# Minibinder design review: a Collinsella HPr domain-containing protein

Target, an HPr domain-containing protein from Collinsella: MIKFQHLIEAEEGLHARPVADVAYTLNKCSSDVQITFNGKTASGRDLMEMLGLNANKGDLIDVLIVGGNEEETKEALLKVLP

Starting binder: SGEEEEAEREYEDMMKVLDFIRENADELEEKKREIHKKYKSPRARRRERMKVVRLVAKLIGVPVRIVAKYVHAVLSAPVQ

Folding the sequences together gives this model.
């Protein structure tokens, strides 16, 4: 499994565009991805759950990637994380 | 089987909606802010969000029930 933290740099935070990009990307990947912020956990495949995290610019999110081609999933995810 | 065909269609429809949101995120965020600013009751906001949902469903050819899962969620997210 792969674990890392990601600092949100986008001005509008984890909003519609990056969340849709993440969900679209991860629904095509073989790995399961969990994103955790402030005690809440969301599936990276689930747009609604990710919007509910309410993560904004300057917030540090925890990312957990499990199964499948984990390195390929991480590479794809890093291209679309805000 | 019919269950497998339905699941595949729903997956494809979901991907169409996610793609629409990716491509039109700025417009959806602007609409979210407009609805929040102009309408103050939860009922009025829900009605206006559902107007957007129905327009998107018609535009991309995806059932309203599927579009609502995603577009309504975007329009209902907290305004910052």
């Amino acid at each position: 499994m792969i674990k890392f933290q990601h600092l949100i740099e986008a001005e509008e935070g984890l909003h519609a565009r990056p969340v849709a990009d993440v969900a679209y990307t991860l629904n095509k990947c073989s790995s399961d991805v969990q994103i955790t912020f402030n005690g809440k956990t969301a599936s990276g495949r689930d747009l609604m759950e990710m919007l509910g995290l309410n993560a904004n610019k300057g917030d540090l999110i925890d990312v957990l990637i499990v199964g499948g081609n984990e390195e390929e999933t991480k590479e794809a995810l890093l291209k679309v994380l805000p | 089987s019919g269950e497998e065909e339905e699941a595949e269609r729903e997956y494809e429809d979901m991907m169409k909606v996610l793609d629409f949101i990716r491509e039109n995120a700025d417009e959806l965020e602007e609409k979210k802010r407009e609805i929040h600013k102009k309408y103050k009751s939860p009922r009025a906001r829900r009605r206006e969000r559902m107007k957007v949902v129905r327009l998107v469903a018609k535009l991309i050819g995806v059932p309203v029930r599927i579009v609502a899962k995603y577009v309504h969620a975007v329009l209902s997210a907290p305004v910052q």

All structures and binding outcomes here were computed, and none has been checked by experiment.

## The first helix and its neighbors

Our calculations indicated that mutating the binder's Met15 to Leu, Asp19 to Phe, Glu29 to Gln and Ala77 to Val strongly disfavored complex formation. Originally, Met15 and Asp19 lay against the target's Tyr24, Glu29 hydrogen-bonded to the backbone of target Ala16, and Ala77 grazed target Leu51. The variant had no reliable placement, leaving the cause unresolved. The starting design remained the template for further mutations.

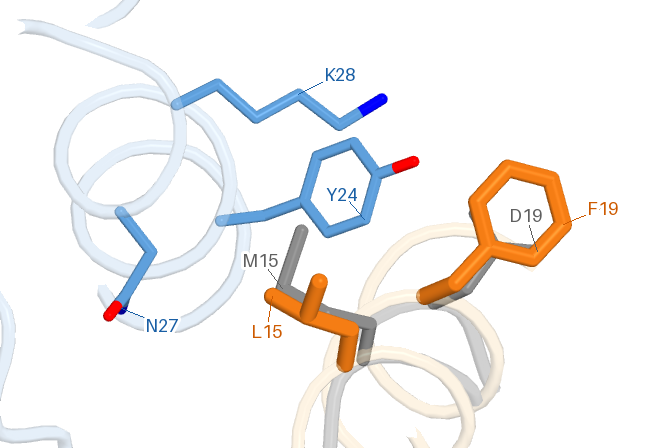
Met15 to Leu and Asp19 to Phe near target Tyr24, Asn27 and Lys28, with old side chains gray, new ones orange and target residues blue. Only one of the repeated predictions is pictured each time, with dashes for its possible hydrogen bonds; the description keeps to bonds found in a majority of the models.

In silico, Asp19 to Glu, Glu30 to Lys, Arg49 to Gly and Val79 to Leu left affinity about the same. Glu19 kept the negative charge but only brushed the target's Tyr24, and the other positions made no lasting contact before or after. Binder Val74 lost its contacts with target Ala16 and Leu47. The template was unchanged.

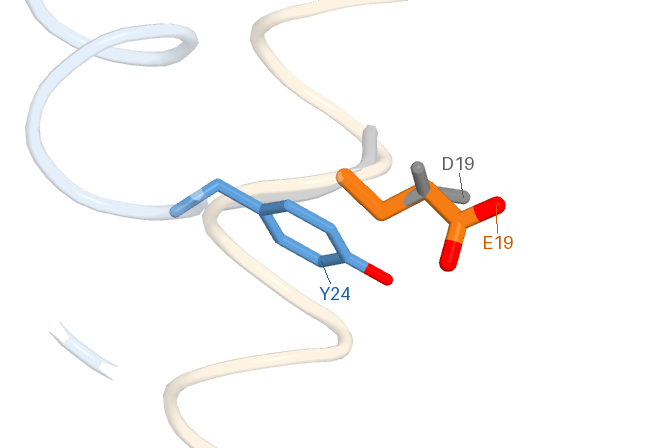
Asp19 to Glu beside target Tyr24.

With Leu18 to Pro, Arg22 to Gln, Ala25 to Gly and Arg33 to Met swapped in, the binder was predicted to be far weaker and could not be placed with confidence. Leu18 had rested on the target's Ala23, Tyr24 and Leu47, and Arg22 had formed a salt bridge with target Asp21. Losing these may have mattered, as may the tendency of proline and glycine to destabilize helices.

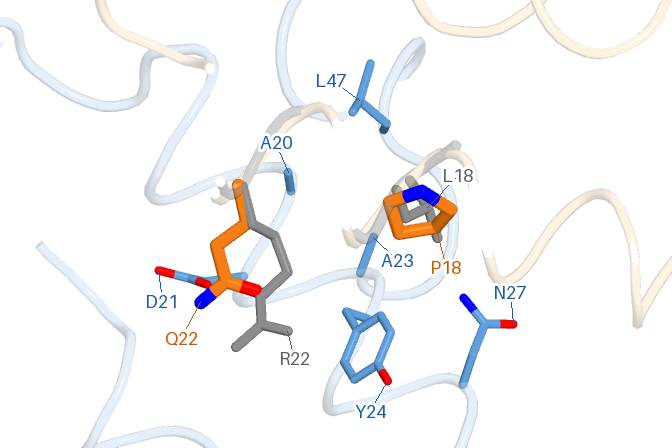
Arg22 to Gln and Leu18 to Pro, laid onto the template's pose, near target Asp21, Tyr24 and Leu47.

The calculations indicated that Tyr11 to His, Leu18 to Ala, Asp19 to Val and Glu29 to Pro heavily disfavored the complex. No dependable binding mode emerged. Tyr11 had hydrogen-bonded to the backbone of the target's Asn27. Alanine offered less nonpolar surface than Leu18, and proline could have distorted the first helix, but neither effect was isolated.

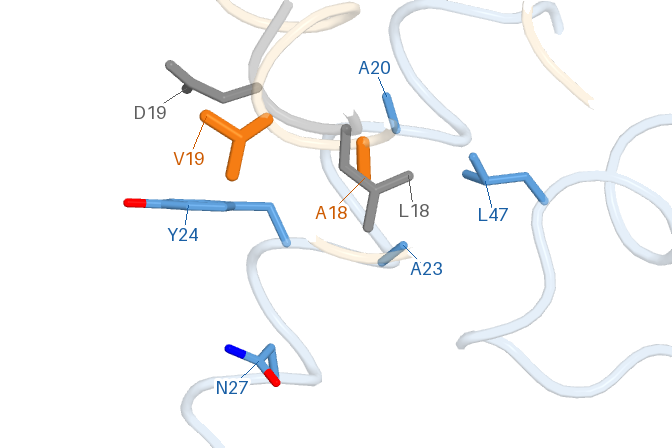
Leu18 to Ala and Asp19 to Val near target Ala23, Tyr24 and Leu47.

## Around the target's Ala16 and Leu47

In silico, Tyr11 to Arg, Asp19 to Glu, Ile21 to Val and Val74 to Leu sharply lowered affinity and left the binder's position uncertain. Ile21 and Val74 had both met the target's Ala16 and Leu47, so resizing them may have spoiled a nonpolar fit. Glu19, tolerated earlier, was the least likely cause.

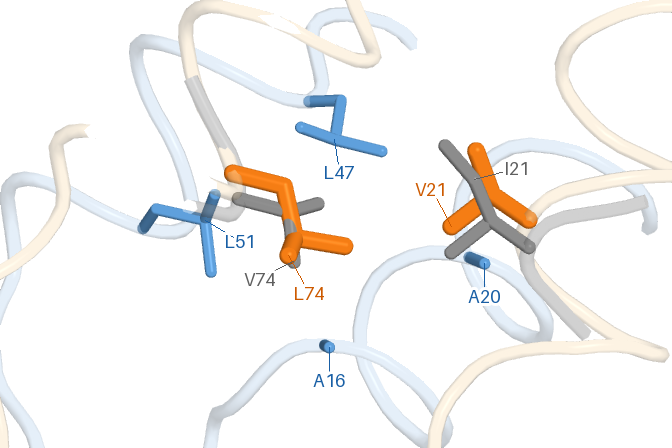
Ile21 to Val and Val74 to Leu near target Ala16, Ala20, Leu47 and Leu51.

Swapping Tyr70 to Arg, in the third helix, gave a binder predicted to be stronger, and it became the template. Both side chains only skimmed the target's Leu47. Elsewhere, binder Arg22 lay less closely against target Ala20 and Asp21, and binder Val74 lost touch with target Ala16. The contacts did not explain the gain.

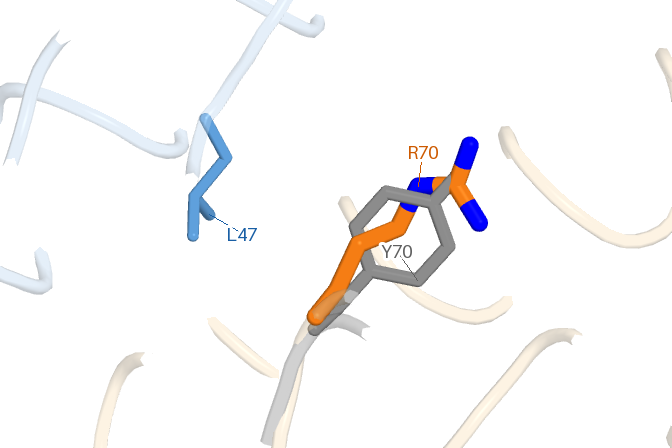
Tyr70 to Arg beside target Leu47.

Our calculations indicated that Arg22 to Ala, Asp26 to Asn, Glu29 to Asp and Val74 to Glu greatly disfavored binding, with no credible pose. The mutations removed the charges that paired with the target's Asp21 and Arg17, shortened a side chain touching target Ala16, and put an acid where valine had met target Leu47. Any of these could have contributed.

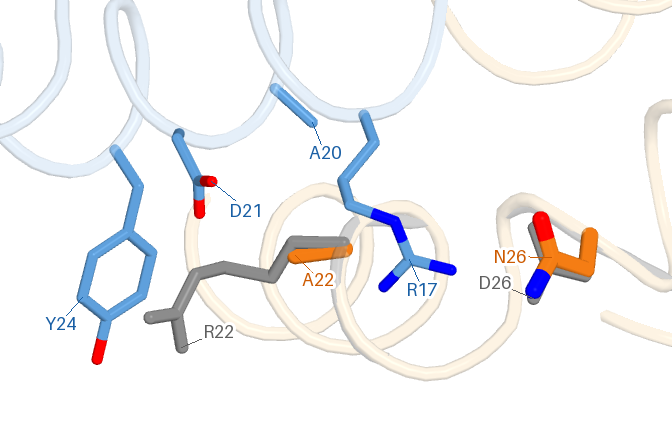
Arg22 to Ala and Asp26 to Asn, laid onto the template's pose, near target Arg17 and Asp21.

In silico, Tyr11 to His, Met14 to His, Glu29 to Asp and Arg70 to Tyr lowered affinity. His11 touched the target's Asn27 without the backbone hydrogen bond, His14 lost methionine's contact with that residue, and the shorter Asp29 scarcely reached target Ala16. Tyr70 did settle against target Leu47, but restoring it undid a favorable mutation, so the histidines could not be singled out.

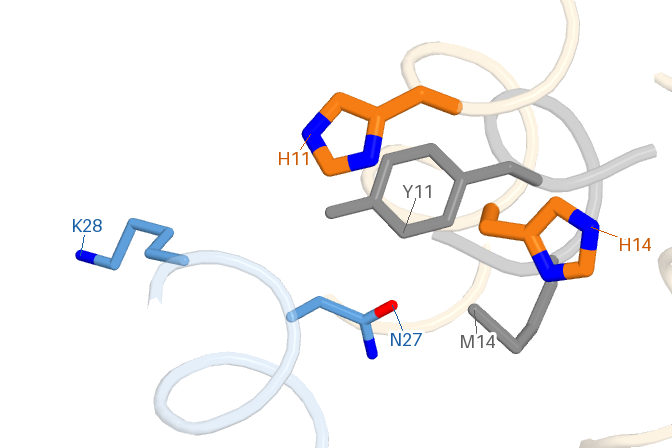
Tyr11 to His and Met14 to His near target Asn27 and Lys28.

## Positions outside the contact surface

With Glu23 to Gln and His72 to Tyr swapped in, the binder was predicted to be stronger and became the template. Neither position held a steady target contact before or after. However, binder Glu29 regained its hydrogen bond to the backbone of target Ala16, and binder Arg22 and Val74 returned to target Ala20 and Ala16, respectively. The effect was presumably indirect.

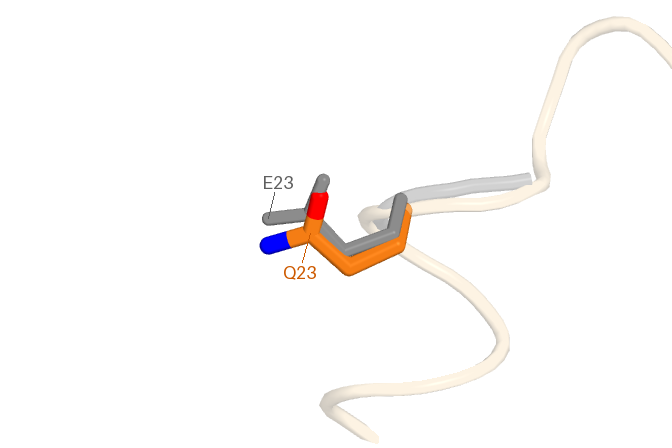
Glu23 to Gln, with no target residue close enough to draw.

The calculations indicated that Val17 to Thr in the first helix, with Ala44 to Glu, Leu55 to Lys and Ala57 to Ser in the second, favored complex formation. This variant became the template. All were more polar replacements, and none engaged the target. Binder Ala73 gained contact with target Leu47 while Ile21 lost it, and binder Asp19 left target Tyr24. These shifts offered no clear explanation.

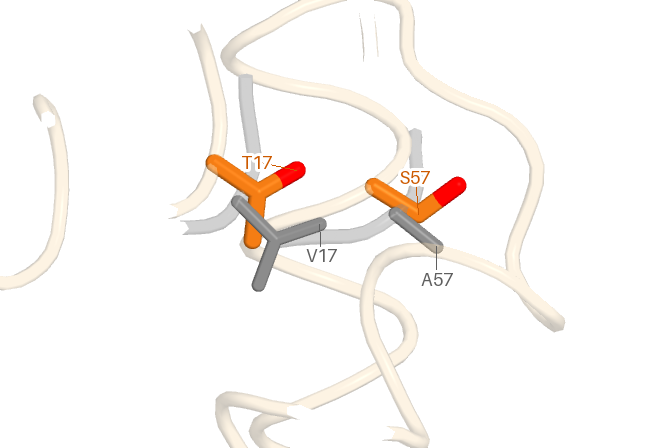
Val17 to Thr and Ala57 to Ser, with no target residue close enough to draw.

## Around the target's Tyr24 and Lys28

In silico, Met14 to Ala, Leu18 to Gln, Arg22 to Glu and Asp26 to Glu cut affinity steeply. The binder adopted a different pose, with Ala14 and Gln18 against the target's Tyr24 and Gln18 hydrogen-bonded to it. The salt bridges to target Asp21 and Arg17 were gone. Reversing the charge opposite Asp21 and making position 18 polar plausibly undermined the original arrangement.

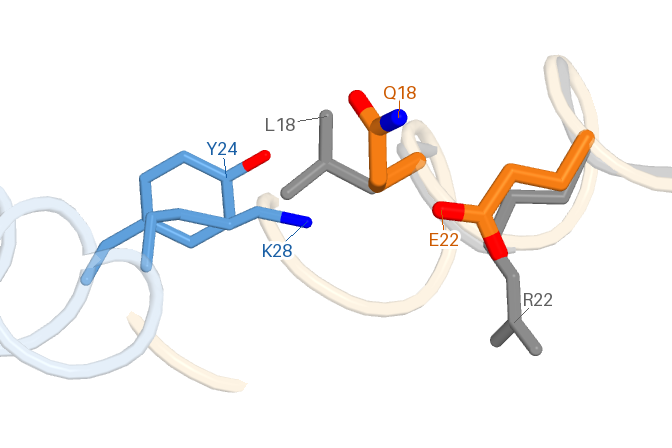
Leu18 to Gln and Arg22 to Glu near target Tyr24 and Lys28, with the old binder laid onto the new pose.

Swapping Met15 to Glu alone left a binder predicted to be weaker. Methionine had lain against the target's Tyr24 and Lys28. Glutamate kept the Tyr24 contact and formed a salt bridge with Lys28, which perhaps did not repay the cost of putting a charge against the aromatic ring.

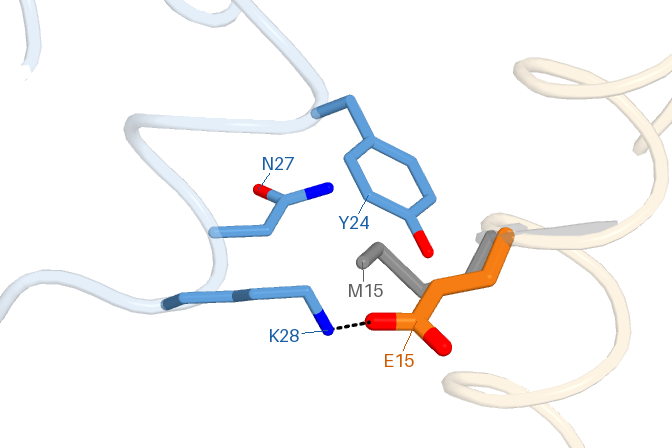
Met15 to Glu near target Tyr24, Asn27 and Lys28.

Our calculations indicated that Met15 to Trp strongly disfavored the complex. Tryptophan still touched the target's Tyr24 and Lys28 and also reached its Asn27, so broader contact did not help. Together with the glutamate result, this suggested that the site suited a flexible, nonpolar side chain of moderate size.

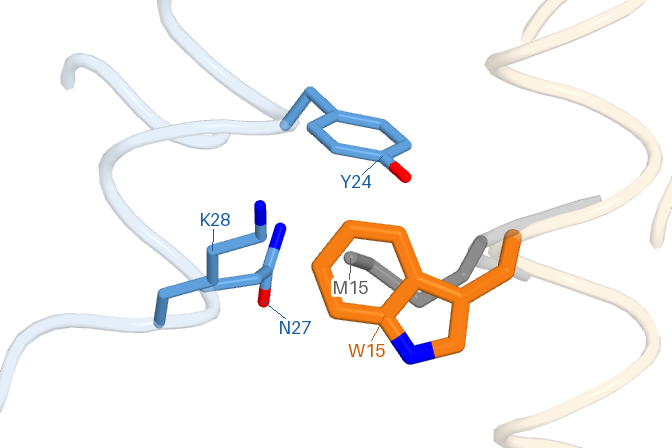
Met15 to Trp near target Tyr24, Asn27 and Lys28.

In silico, Met15 to Ile, Arg22 to Leu, Ala25 to Leu and Ala73 to Val greatly reduced affinity, and no trustworthy pose was found. Leucine could not replace Arg22's salt bridge to the target's Asp21. Ala25 had sat against target Ala16 and Arg17, and Ala73 against target Leu47 and Met48, where larger side chains may not have fitted.

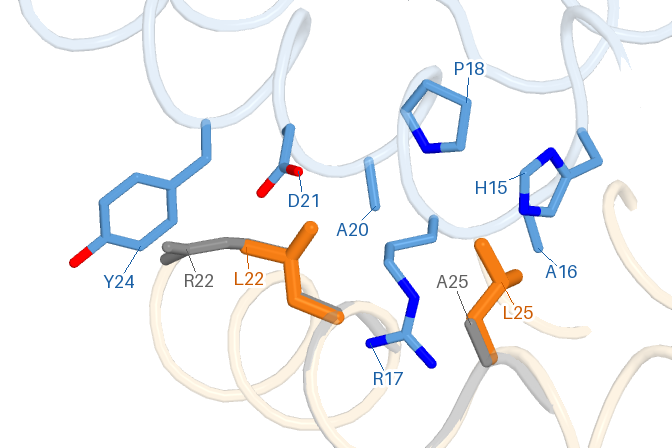
Arg22 to Leu and Ala25 to Leu, laid onto the template's pose, near target Ala16, Arg17, Asp21 and Tyr24.

## The binder's tail and the target's loops

With Arg70 to Leu and Pro78 to Tyr swapped in, the binder was predicted to be weaker. Arg70 by then rested on the target's Leu47, and leucine did likewise. In the tail, Pro78 had grazed target Leu51 and Asn54, whereas tyrosine grazed only Asn54. These small differences did not show which mutation was responsible.

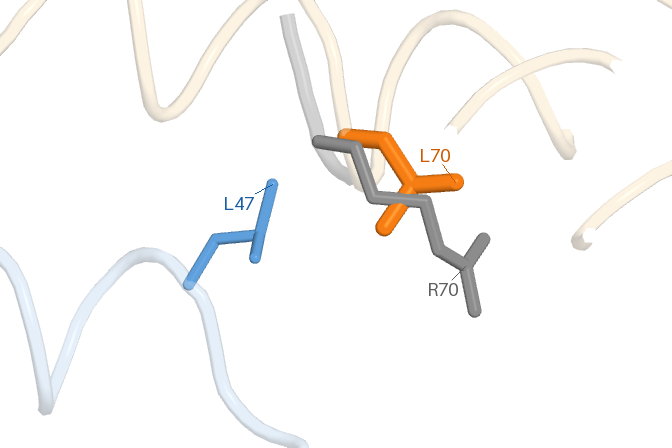
Arg70 to Leu beside target Leu47.

The calculations indicated that Ala25 to Glu with Gln80 to His heavily disfavored binding. Glu25 hydrogen-bonded to the target's His15 but brought its negative charge near target Glu12, and both it and binder Glu29 lost contact with target Ala16. His80 lacked glutamine's hydrogen bonds to target Asn54 and Asn56. Repulsion, crowding and lost hydrogen bonds were all plausible causes.

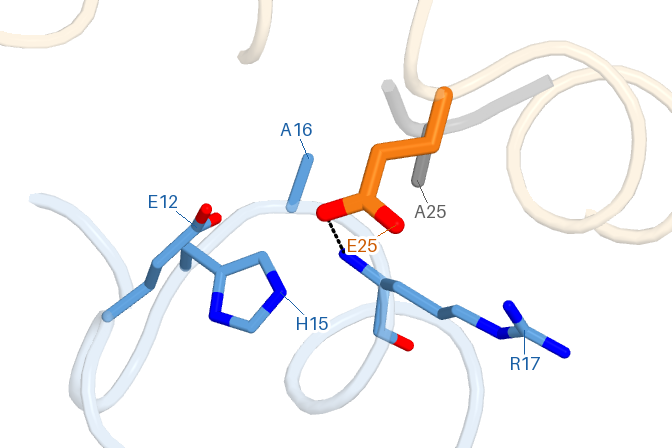
Ala25 to Glu near target Glu12, His15, Ala16 and Arg17.

## What the predictions favored

The best design carried Val17 to Thr, Glu23 to Gln, Ala44 to Glu, Leu55 to Lys, Ala57 to Ser, Tyr70 to Arg and His72 to Tyr. It had a confidently modelled interface and was predicted to bind far better than the start.

Final binder: SGEEEEAEREYEDMMKTLDFIRQNADELEEKKREIHKKYKSPRERRRERMKVVRKVSKLIGVPVRIVAKRVYAVLSAPVQ

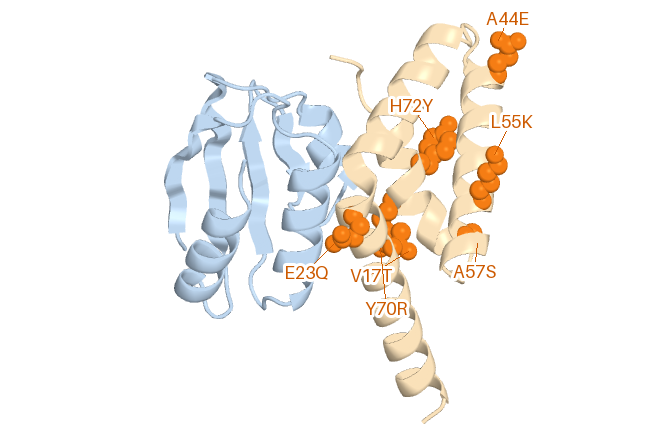
The final complex, with the target pale blue, the binder pale orange and side chains that differ from the start as orange spheres.

The predictions favored keeping the binder's nonpolar contacts: Met15 and Leu18 on the target's Tyr24, Ile21 on its Ala20, small Ala25 by its Ala16, and Ala73 and Val74 on the patch formed by its Ala16, Leu47, Met48 and Leu51. They also favored a positive Arg22 opposite target Asp21 and a negative Asp26 opposite target Arg17. Binder Tyr11, Glu29 and Gln80 supplied hydrogen bonds to the target's Asn27, Ala16 and Asn54/Asn56, respectively.

Single mutations supported only Arg over Tyr at binder position 70 and Met over Glu or Trp at position 15. The other preferences were inferred from contacts and combined mutations. On that evidence, the predictions argued against proline in the first helix, bulk or negative charge at position 25, and replacing Leu18 or Arg22. Apart from position 70, the computed gains came from outside the contact surface.